The target is an IPExxxVDY family protein from Cytophagales, possibly a single domain of it. Its sequence: MQQGKIRVAATIDNDGDCRLFLKVSKLDVKAECAFWGHPDQFKDYADALKSFPRSLSDCVVTELGEEQRGSCQPYLLLKASCYDDMGHTVLQVITNNNLPLPYAQRLEFCIEAEAASLNQLGVLLAHWDIEQTPEVVWEARIS

The site spans several strands and neighboring loops, and it mixes charged side chains with aromatic and other nonpolar ones.

The starting design is a 94-residue minibinder: SEEEKEREEVAKNIAEAIKKAREKGYDFLIIPFVLNGKRYLSVINFDENGNPIPPTPVKDPEKLKRKIENVKKEAEKEGIKYIVIPLPGFKGLN

Predicted complex (target, then binder):
Amino acid sequence: MQQGKIRVAATIDNDGDCRLFLKVSKLDVKAECAFWGHPDQFKDYADALKSFPRSLSDCVVTELGEEQRGSCQPYLLLKASCYDDMGHTVLQVITNNNLPLPYAQRLEFCIEAEAASLNQLGVLLAHWDIEQTPEVVWEARIS
Amino acid sequence: SEEEKEREEVAKNIAEAIKKAREKGYDFLIIPFVLNGKRYLSVINFDENGNPIPPTPVKDPEKLKRKIENVKKEAEKEGIKYIVIPLPGFKGLN
Repeated sequence: MQQGKIRVAATIDNDGDCRLFLKVSKLDVKAECAFWGHPDQFKDYADALKSFPRSLSDCVVTELGEEQRGSCQPYLLLKASCYDDMGHTVLQVITNNNLPLPYAQRLEFCIEAEAASLNQLGVLLAHWDIEQTPEVVWEARIS
Repeated sequence: SEEEKEREEVAKNIAEAIKKAREKGYDFLIIPFVLNGKRYLSVINFDENGNPIPPTPVKDPEKLKRKIENVKKEAEKEGIKYIVIPLPGFKGLN
């Protein structure tokens, strides 16, 4: 049994700017990112996850930022896909802090999760009302 | 190109600021800077994974001050030692 977890938190400051905090983990591997965003940042990703996978080749991706060392702007990729011919599913995580050497850090890892668990992630993010619920927590289930 | 050279110089200055902050034992670094004529704010937390907050373009100096104060309050709430290091060429902090 692998333990995977996503925690997303958001705050809206006095200027109306939405700041997003993401923590993603699998066992001892932990990634943290912070982004400026919008209250509906994950809406399209969430809607696609609710029906994932539609086929063995289905792929649901959200990306924030770009990979560019020295930009100091973080990069995040969350990608759901099938990893074998049996239709077993996985969530791929990539983070990059885009800091210059020697402070650069790039992480890539996978969270195994059954399709129904990824569908639930979609439901949680789609129904997330940042002003009423400042944090969403999802834990991966394999079966 | 001149933009690529400016980005490289900013990256070098950020690396130096990080080095200075870590040598002095700060866990949280707040970096206002200028790139391509625009003001930005970068925030780096050293305690866990050195995760930057994306640089924010800021036209209004008062909005920049408020954003810096908000980040300071977050660090103070968590008991985190922080330092503000404006990069060379940045003006408007007092």

Every structure and outcome here is a computer model's prediction, and none is a laboratory measurement. Each trial swaps binder residues in the best design so far.

What happens with two loop swaps, T56V and K63A?

Result: Predicted affinity is lower. T56 packs against and hydrogen-bonds to target W36, while K63 touches target D15 and forms a salt bridge with target D17. Valine lacks the hydroxyl and alanine the charge, so either loss could matter. The variant cannot be placed reliably, leaving its new contacts unknown.

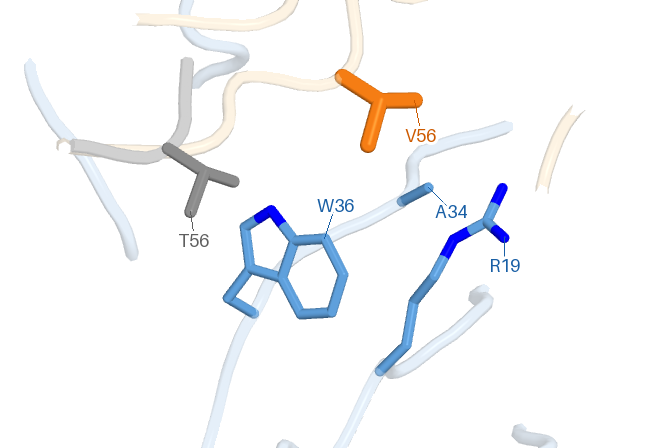
T56V is laid onto the earlier pose near target R19, A34 and W36, with the old side chain gray, the new one orange and target residues blue. In every panel, a dashed line is a polar contact in that particular model; a bond that most other predictions lack is treated as absent in the text.

How does the binder fare with I18V in helix 1 and P52F in strand 3?

Result: Predicted binding is greatly reduced, and the pose is uncertain. I18 rests on target Y103, and P52 sits against target C72, N97 and L99. Valine shortens one nonpolar contact and phenylalanine may crowd the other, but their effects cannot be separated here.

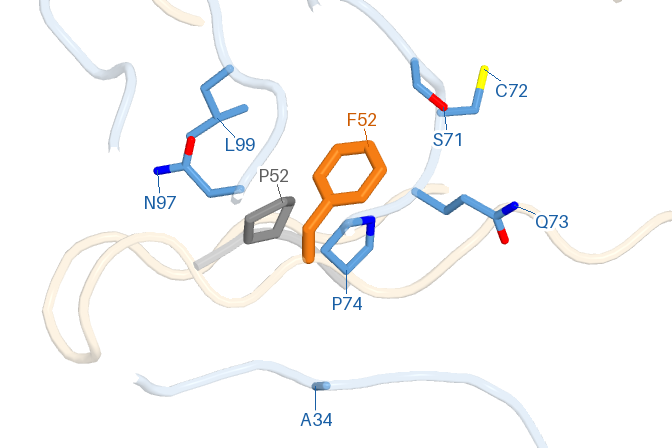
P52F is shown with target C72, N97 and L99.

What follows from R66H and E74K, both in helix 2?

Result: Predicted affinity decreases sharply. R66 forms a salt bridge with target D15, and E74 with target R19. Histidine is mostly neutral, and lysine would bring positive charge toward arginine. Poorer charge matching is a plausible cause, though there is no dependable structure to check.

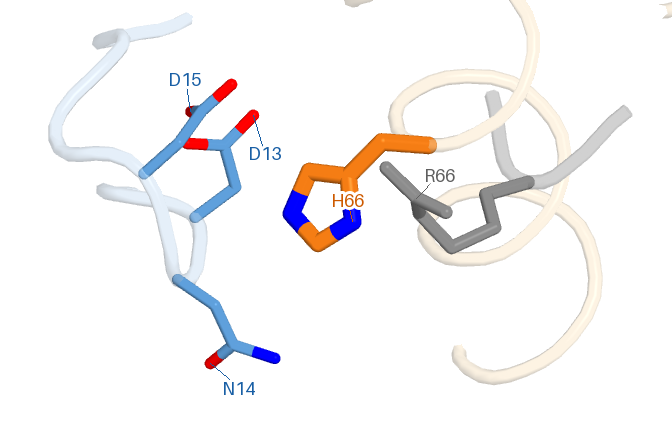
R66H appears beside target D13, N14 and D15.

What does P52Y do on its own in strand 3?

Result: The design is less likely to bind, by the model, which finds no clear placement for it. Both aromatic replacements have now accompanied a decline, suggesting that in the starting pose compact proline fits target C72, N97 and L99 better than a large ring.

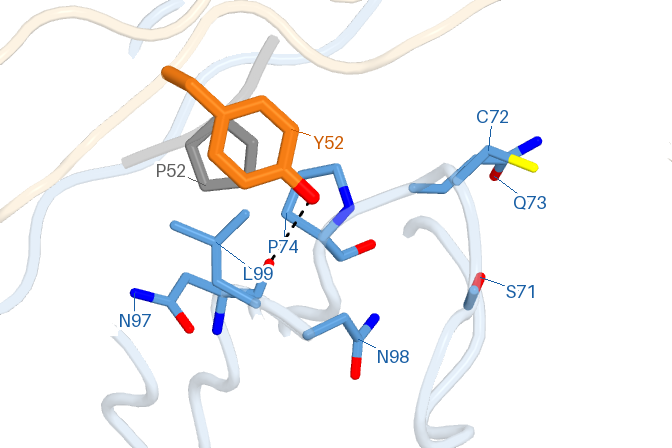
P52Y is drawn with target C72, P74, N97 and L99.

Suppose helix 1 takes A11H and helix 2 takes V71S: what changes?

Result: Predicted binding is reduced. A11 only grazes target G70 and P100, as V71 does target R19. Histidine may need too much room, or serine may weaken nonpolar packing, but such faint contacts and an uncertain new pose explain little.

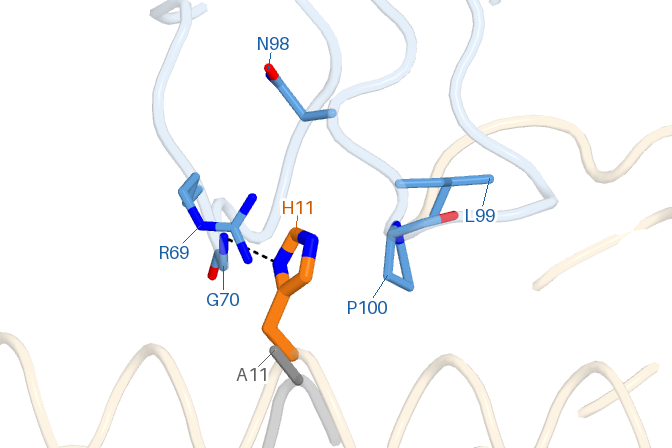
A11H is shown near target G70, L99 and P100.

And what of A15N alone, in helix 1?

Result: Predicted affinity is much lower, with no trustworthy pose. The methyl group of A15 lies against target P100. Asparagine is larger, polar and less favorable in a helix, so it may disturb that fit or the helix itself.

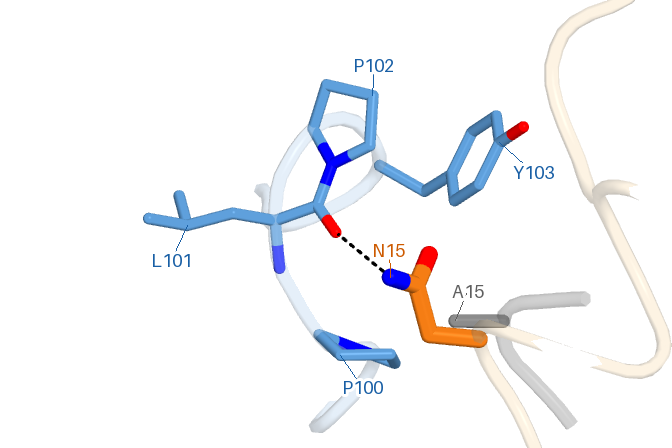
A15N appears with target P100, L101, P102 and Y103.

Where do I44W in strand 2 and N70R in helix 2 lead?

Result: Predicted affinity decreases. I44 just brushes target L99, and N70 makes equally faint contact with target D13. In principle tryptophan could add nonpolar surface and arginine a salt bridge, but no convincing complex emerges. The old contacts do not explain the decline.

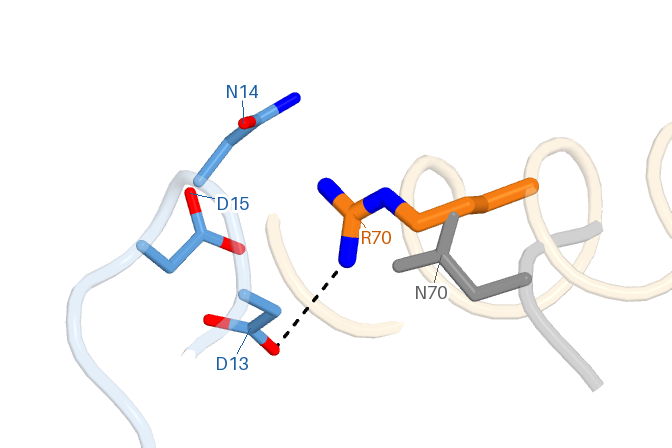
N70R is drawn beside target D13, N14 and D15.

What is the effect of R22F in helix 1 with E48K in a loop?

Result: Predicted binding is reduced, and the binder's position is unclear. R22 scarcely reaches target Y103, while E48 lies near the like-charged target E32. Lysine ought to relieve that repulsion, so either the relief is worth little or other effects of these swaps outweigh it.

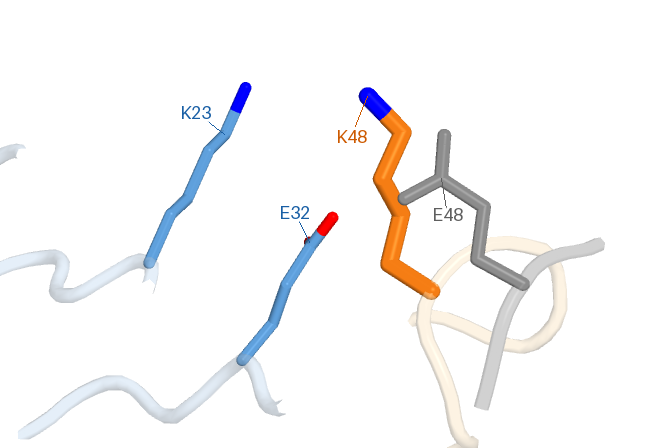
E48K is shown with target K23 and E32.

How does S42K in strand 2 compare?

Result: Predicted affinity is lower. S42 makes only glancing contact with target C72. A long, charged lysine may fit poorly where a small serine sits, although without a reliable pose this remains a guess.

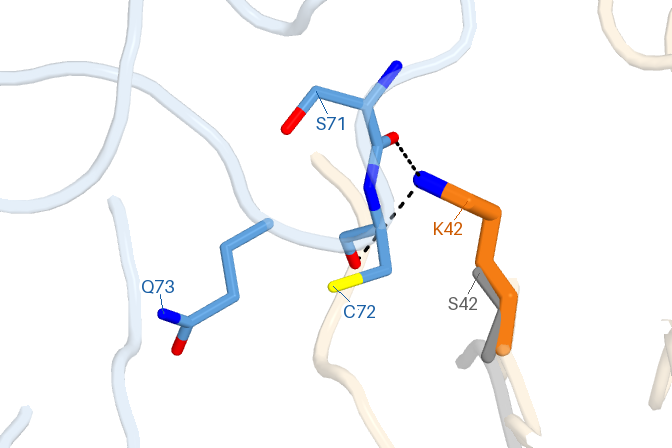
S42K appears near target S71, C72 and Q73.

What happens when N51L in strand 3 joins K81P in a loop?

Result: By the model, this design is less likely to bind, and its placement is unresolved. N51 packs against target E32 and hydrogen-bonds to its backbone, whereas K81 has no consistent target contact. Leucine's shape may be unsuitable, or proline may strain the binder's loop.

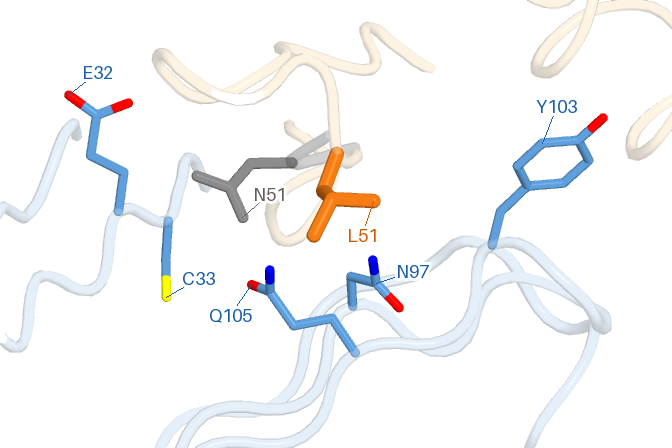
N51L is laid onto the earlier pose beside target E32, C33 and Q105.

What about N51V by itself?

Result: Predicted affinity is higher, and N51V is carried forward. Valine gives up the hydrogen bond to the backbone of target E32 but packs against both target E32 and C33. Nearby, binder N49 gains packing and a hydrogen bond with target Q105. The old bond is evidently dispensable, and valine, which branches close to the backbone, may suit this strand particularly well.

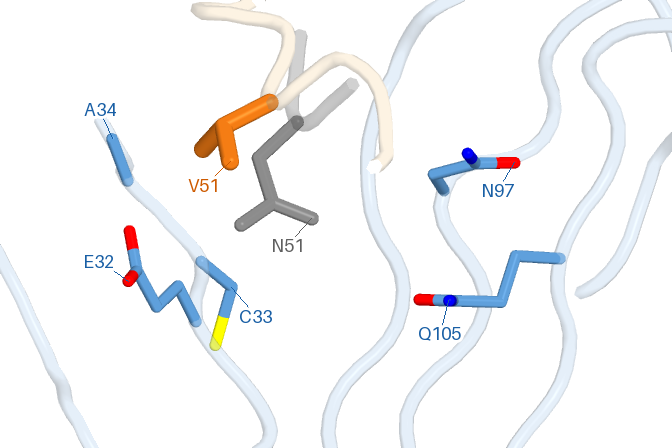
N51V is drawn with target E32, C33 and Q105.

With V51 in place, what do K19A and R22E do in helix 1?

Result: Predicted binding is greatly reduced, and no credible pose remains. K19 makes a backbone hydrogen bond with target Y103, which R22 only skims. These contacts hardly explain so large a drop. Removing two positive charges and adding a negative one may upset the helix or its approach to the target.

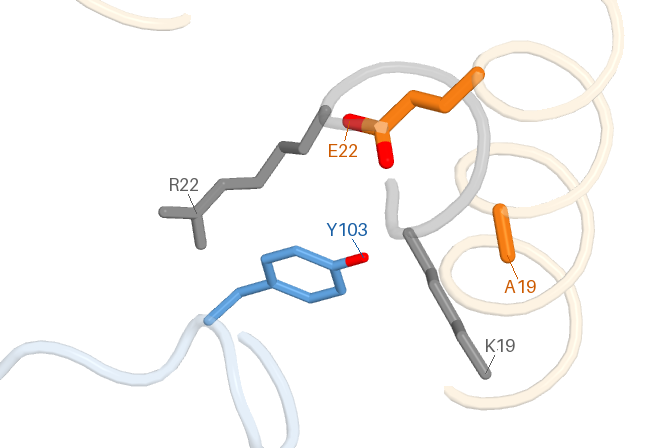
K19A and R22E are shown beside target Y103.

What comes of replacing two loop prolines through P55W and P57I?

Result: Predicted affinity increases greatly, making this the best design so far. P55 touches target Q73, whereas W55 lies against target R19, A34, F35 and W36. P57 has no regular partner, but I57 packs against target Q73 and forms a backbone hydrogen bond with it. Unlike proline, both new residues have a backbone NH and more freedom to turn, which may help the loop settle onto the target.

The binder also shifts. Its P52 gains target Y103 and its I53 gains target E32 and C33, while its A15 leaves target P100 and its N49 leaves target Q105. Both swaps are kept, and neither can take the credit alone.

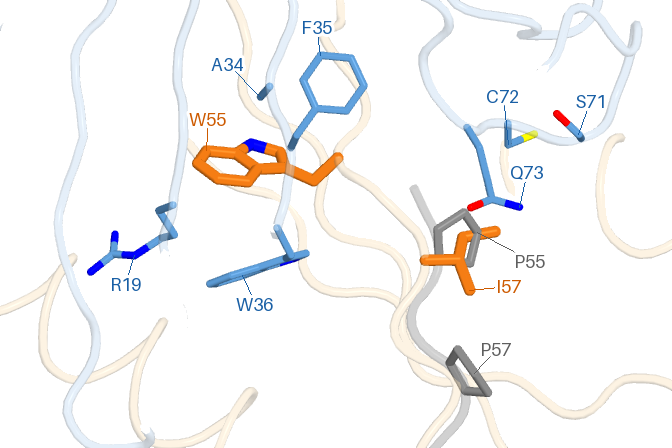
P55W and P57I appear with target R19, W36 and Q73, the old binder laid onto the new pose.

Back in helix 1, how do A15Q and K19Y fare?

Result: Predicted affinity is lower. A15 now rests on target Y103; glutamine keeps that contact, adds target P100 and hydrogen-bonds to the backbone of target L101. Y19 makes a backbone hydrogen bond with target Y103, which K19 hardly reaches in this pose. Elsewhere, the salt bridge from binder E74 to target R19 disappears. These contacts do not clearly explain the decline, and they show that added hydrogen bonds need not improve a design.

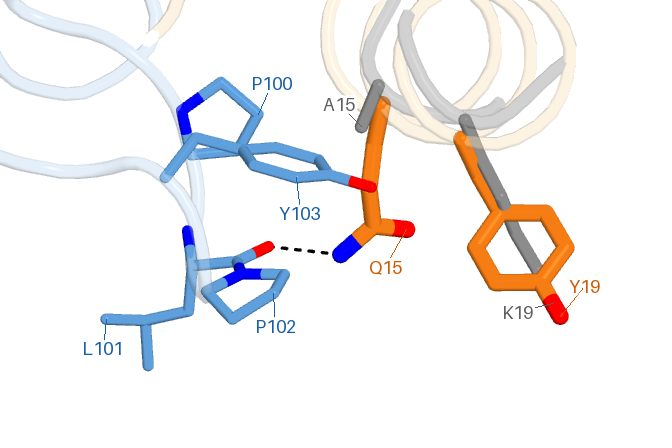
A15Q and K19Y are drawn with target P100, L101 and Y103.

What if the loop takes W55T and helix 2 takes E74A?

Result: Predicted binding is improved, and both swaps are carried forward. Threonine touches target R19, A34, F35 and W36, just as tryptophan does, and adds a hydrogen bond to that arginine. Alanine gives up E74's packing and salt bridge with target R19 and finds no steady partner.

Elsewhere, binder N45 gains a hydrogen bond to target R19, and binder N70 packs against target D13 and hydrogen-bonds to target D15. Binder A11 loses target G70, and the salt bridges from binder K63 to target D17 and from binder K67 to target D15 disappear. Neutral hydrogen-bond partners may serve the arginine well enough to replace its salt bridge, though neither swap is tested alone.

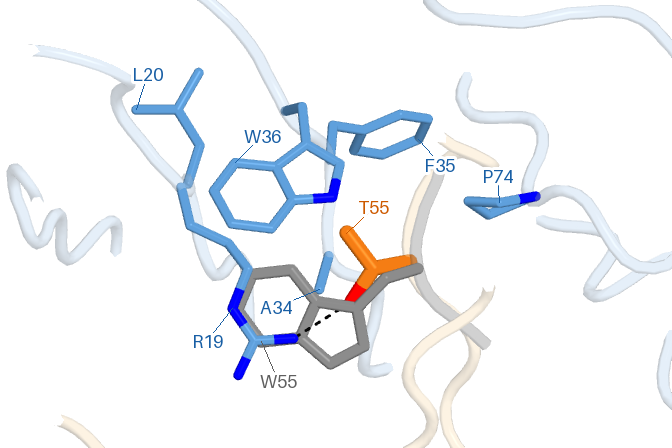
W55T is shown among target R19, A34, F35 and W36.

How does the design respond to I53Q and P54E in strand 3?

Result: Predicted affinity decreases. I53 lies against target E32 and C33, and P54 against target N97 and L99. After the swaps the binder moves: Q53 touches target L99 and hydrogen-bonds to the backbone of target N97, while E54 forms a salt bridge with target R19 and meets target A34, F35 and W36.

Binder F33, I44 and F46 gain contacts, but binder I18 and P52 lose target L99, and binder N45 loses its bond to target R19. The nonpolar pair probably holds the strand in a more favorable position.

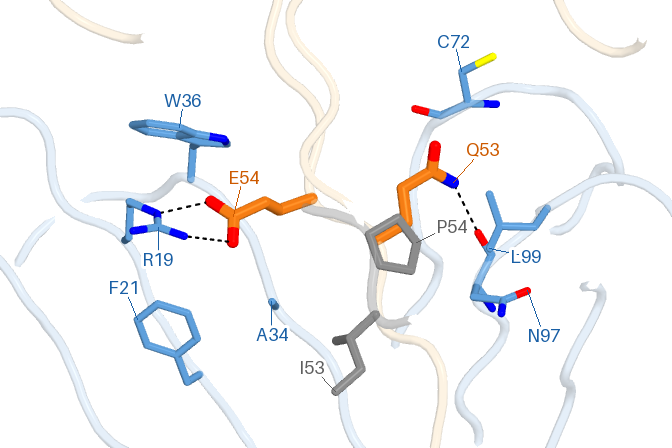
I53Q and P54E appear with target R19, W36, N97 and L99.

What do K19V in helix 1 and F28E in strand 1 bring?

Result: Predicted binding is essentially unchanged, so the swaps are not kept. Valine, like lysine, only grazes target Y103. E28 replaces phenylalanine's packing against target R19 with a salt bridge, and binder V43 also meets that arginine. Meanwhile binder I18 loses target L99, and binder T56 loses its packing against target W36. The gains and losses may cancel.

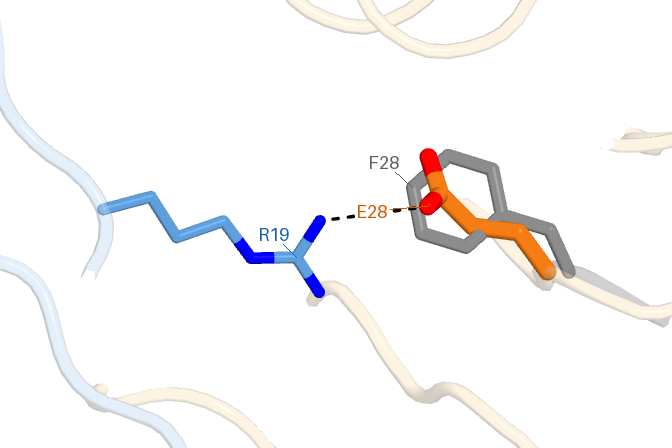
F28E is drawn beside target R19.

The best design overall comes from the trial of W55T and E74A. Relative to the start it carries N51V, P55T, P57I and E74A, with much higher predicted affinity and a confidently modelled interface.

Its sequence: SEEEKEREEVAKNIAEAIKKAREKGYDFLIIPFVLNGKRYLSVINFDENGVPIPTTIVKDPEKLKRKIENVKKAAEKEGIKYIVIPLPGFKGLN

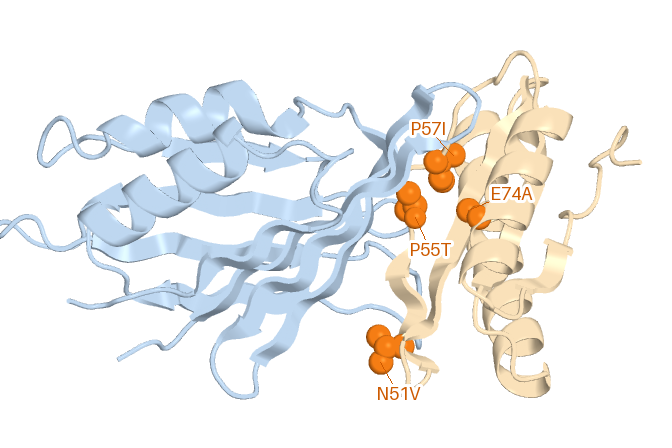
The whole final complex shows the target in pale blue, the binder in pale orange and the side chains that differ from the start as orange spheres.

What, then, does this target want? The predictions favor a largely nonpolar strand, with binder P52 against target L99 and Y103, I53 against target E32 and C33, and P54 against target N97 and L99. Valine is favored at binder position 51, although it keeps no steady contact in the final pose. In the following loop, they favor threonine at 55 and isoleucine at 57 over the original prolines. Binder T55 hydrogen-bonds to target R19, T56 to target W36 and I57 to target Q73.

On helix 1, the favored design keeps nonpolar side chains: I14 on target C72, a small A15 on target Y103, and I18 on target L99 and Y103. On helix 2, positive R66 and K67 and polar N70 face the target's acidic D13, D15 and D17. Target R19 is met by binder F28, N45 and T55 and appears not to need a salt bridge.

The predictions argue against aromatic rings at binder position 52, asparagine at 15 and lysine at 42, at least in the starting pose. On the evidence of paired swaps only, they also discourage making 53 and 54 polar, or removing the positive charge at 22 or 66.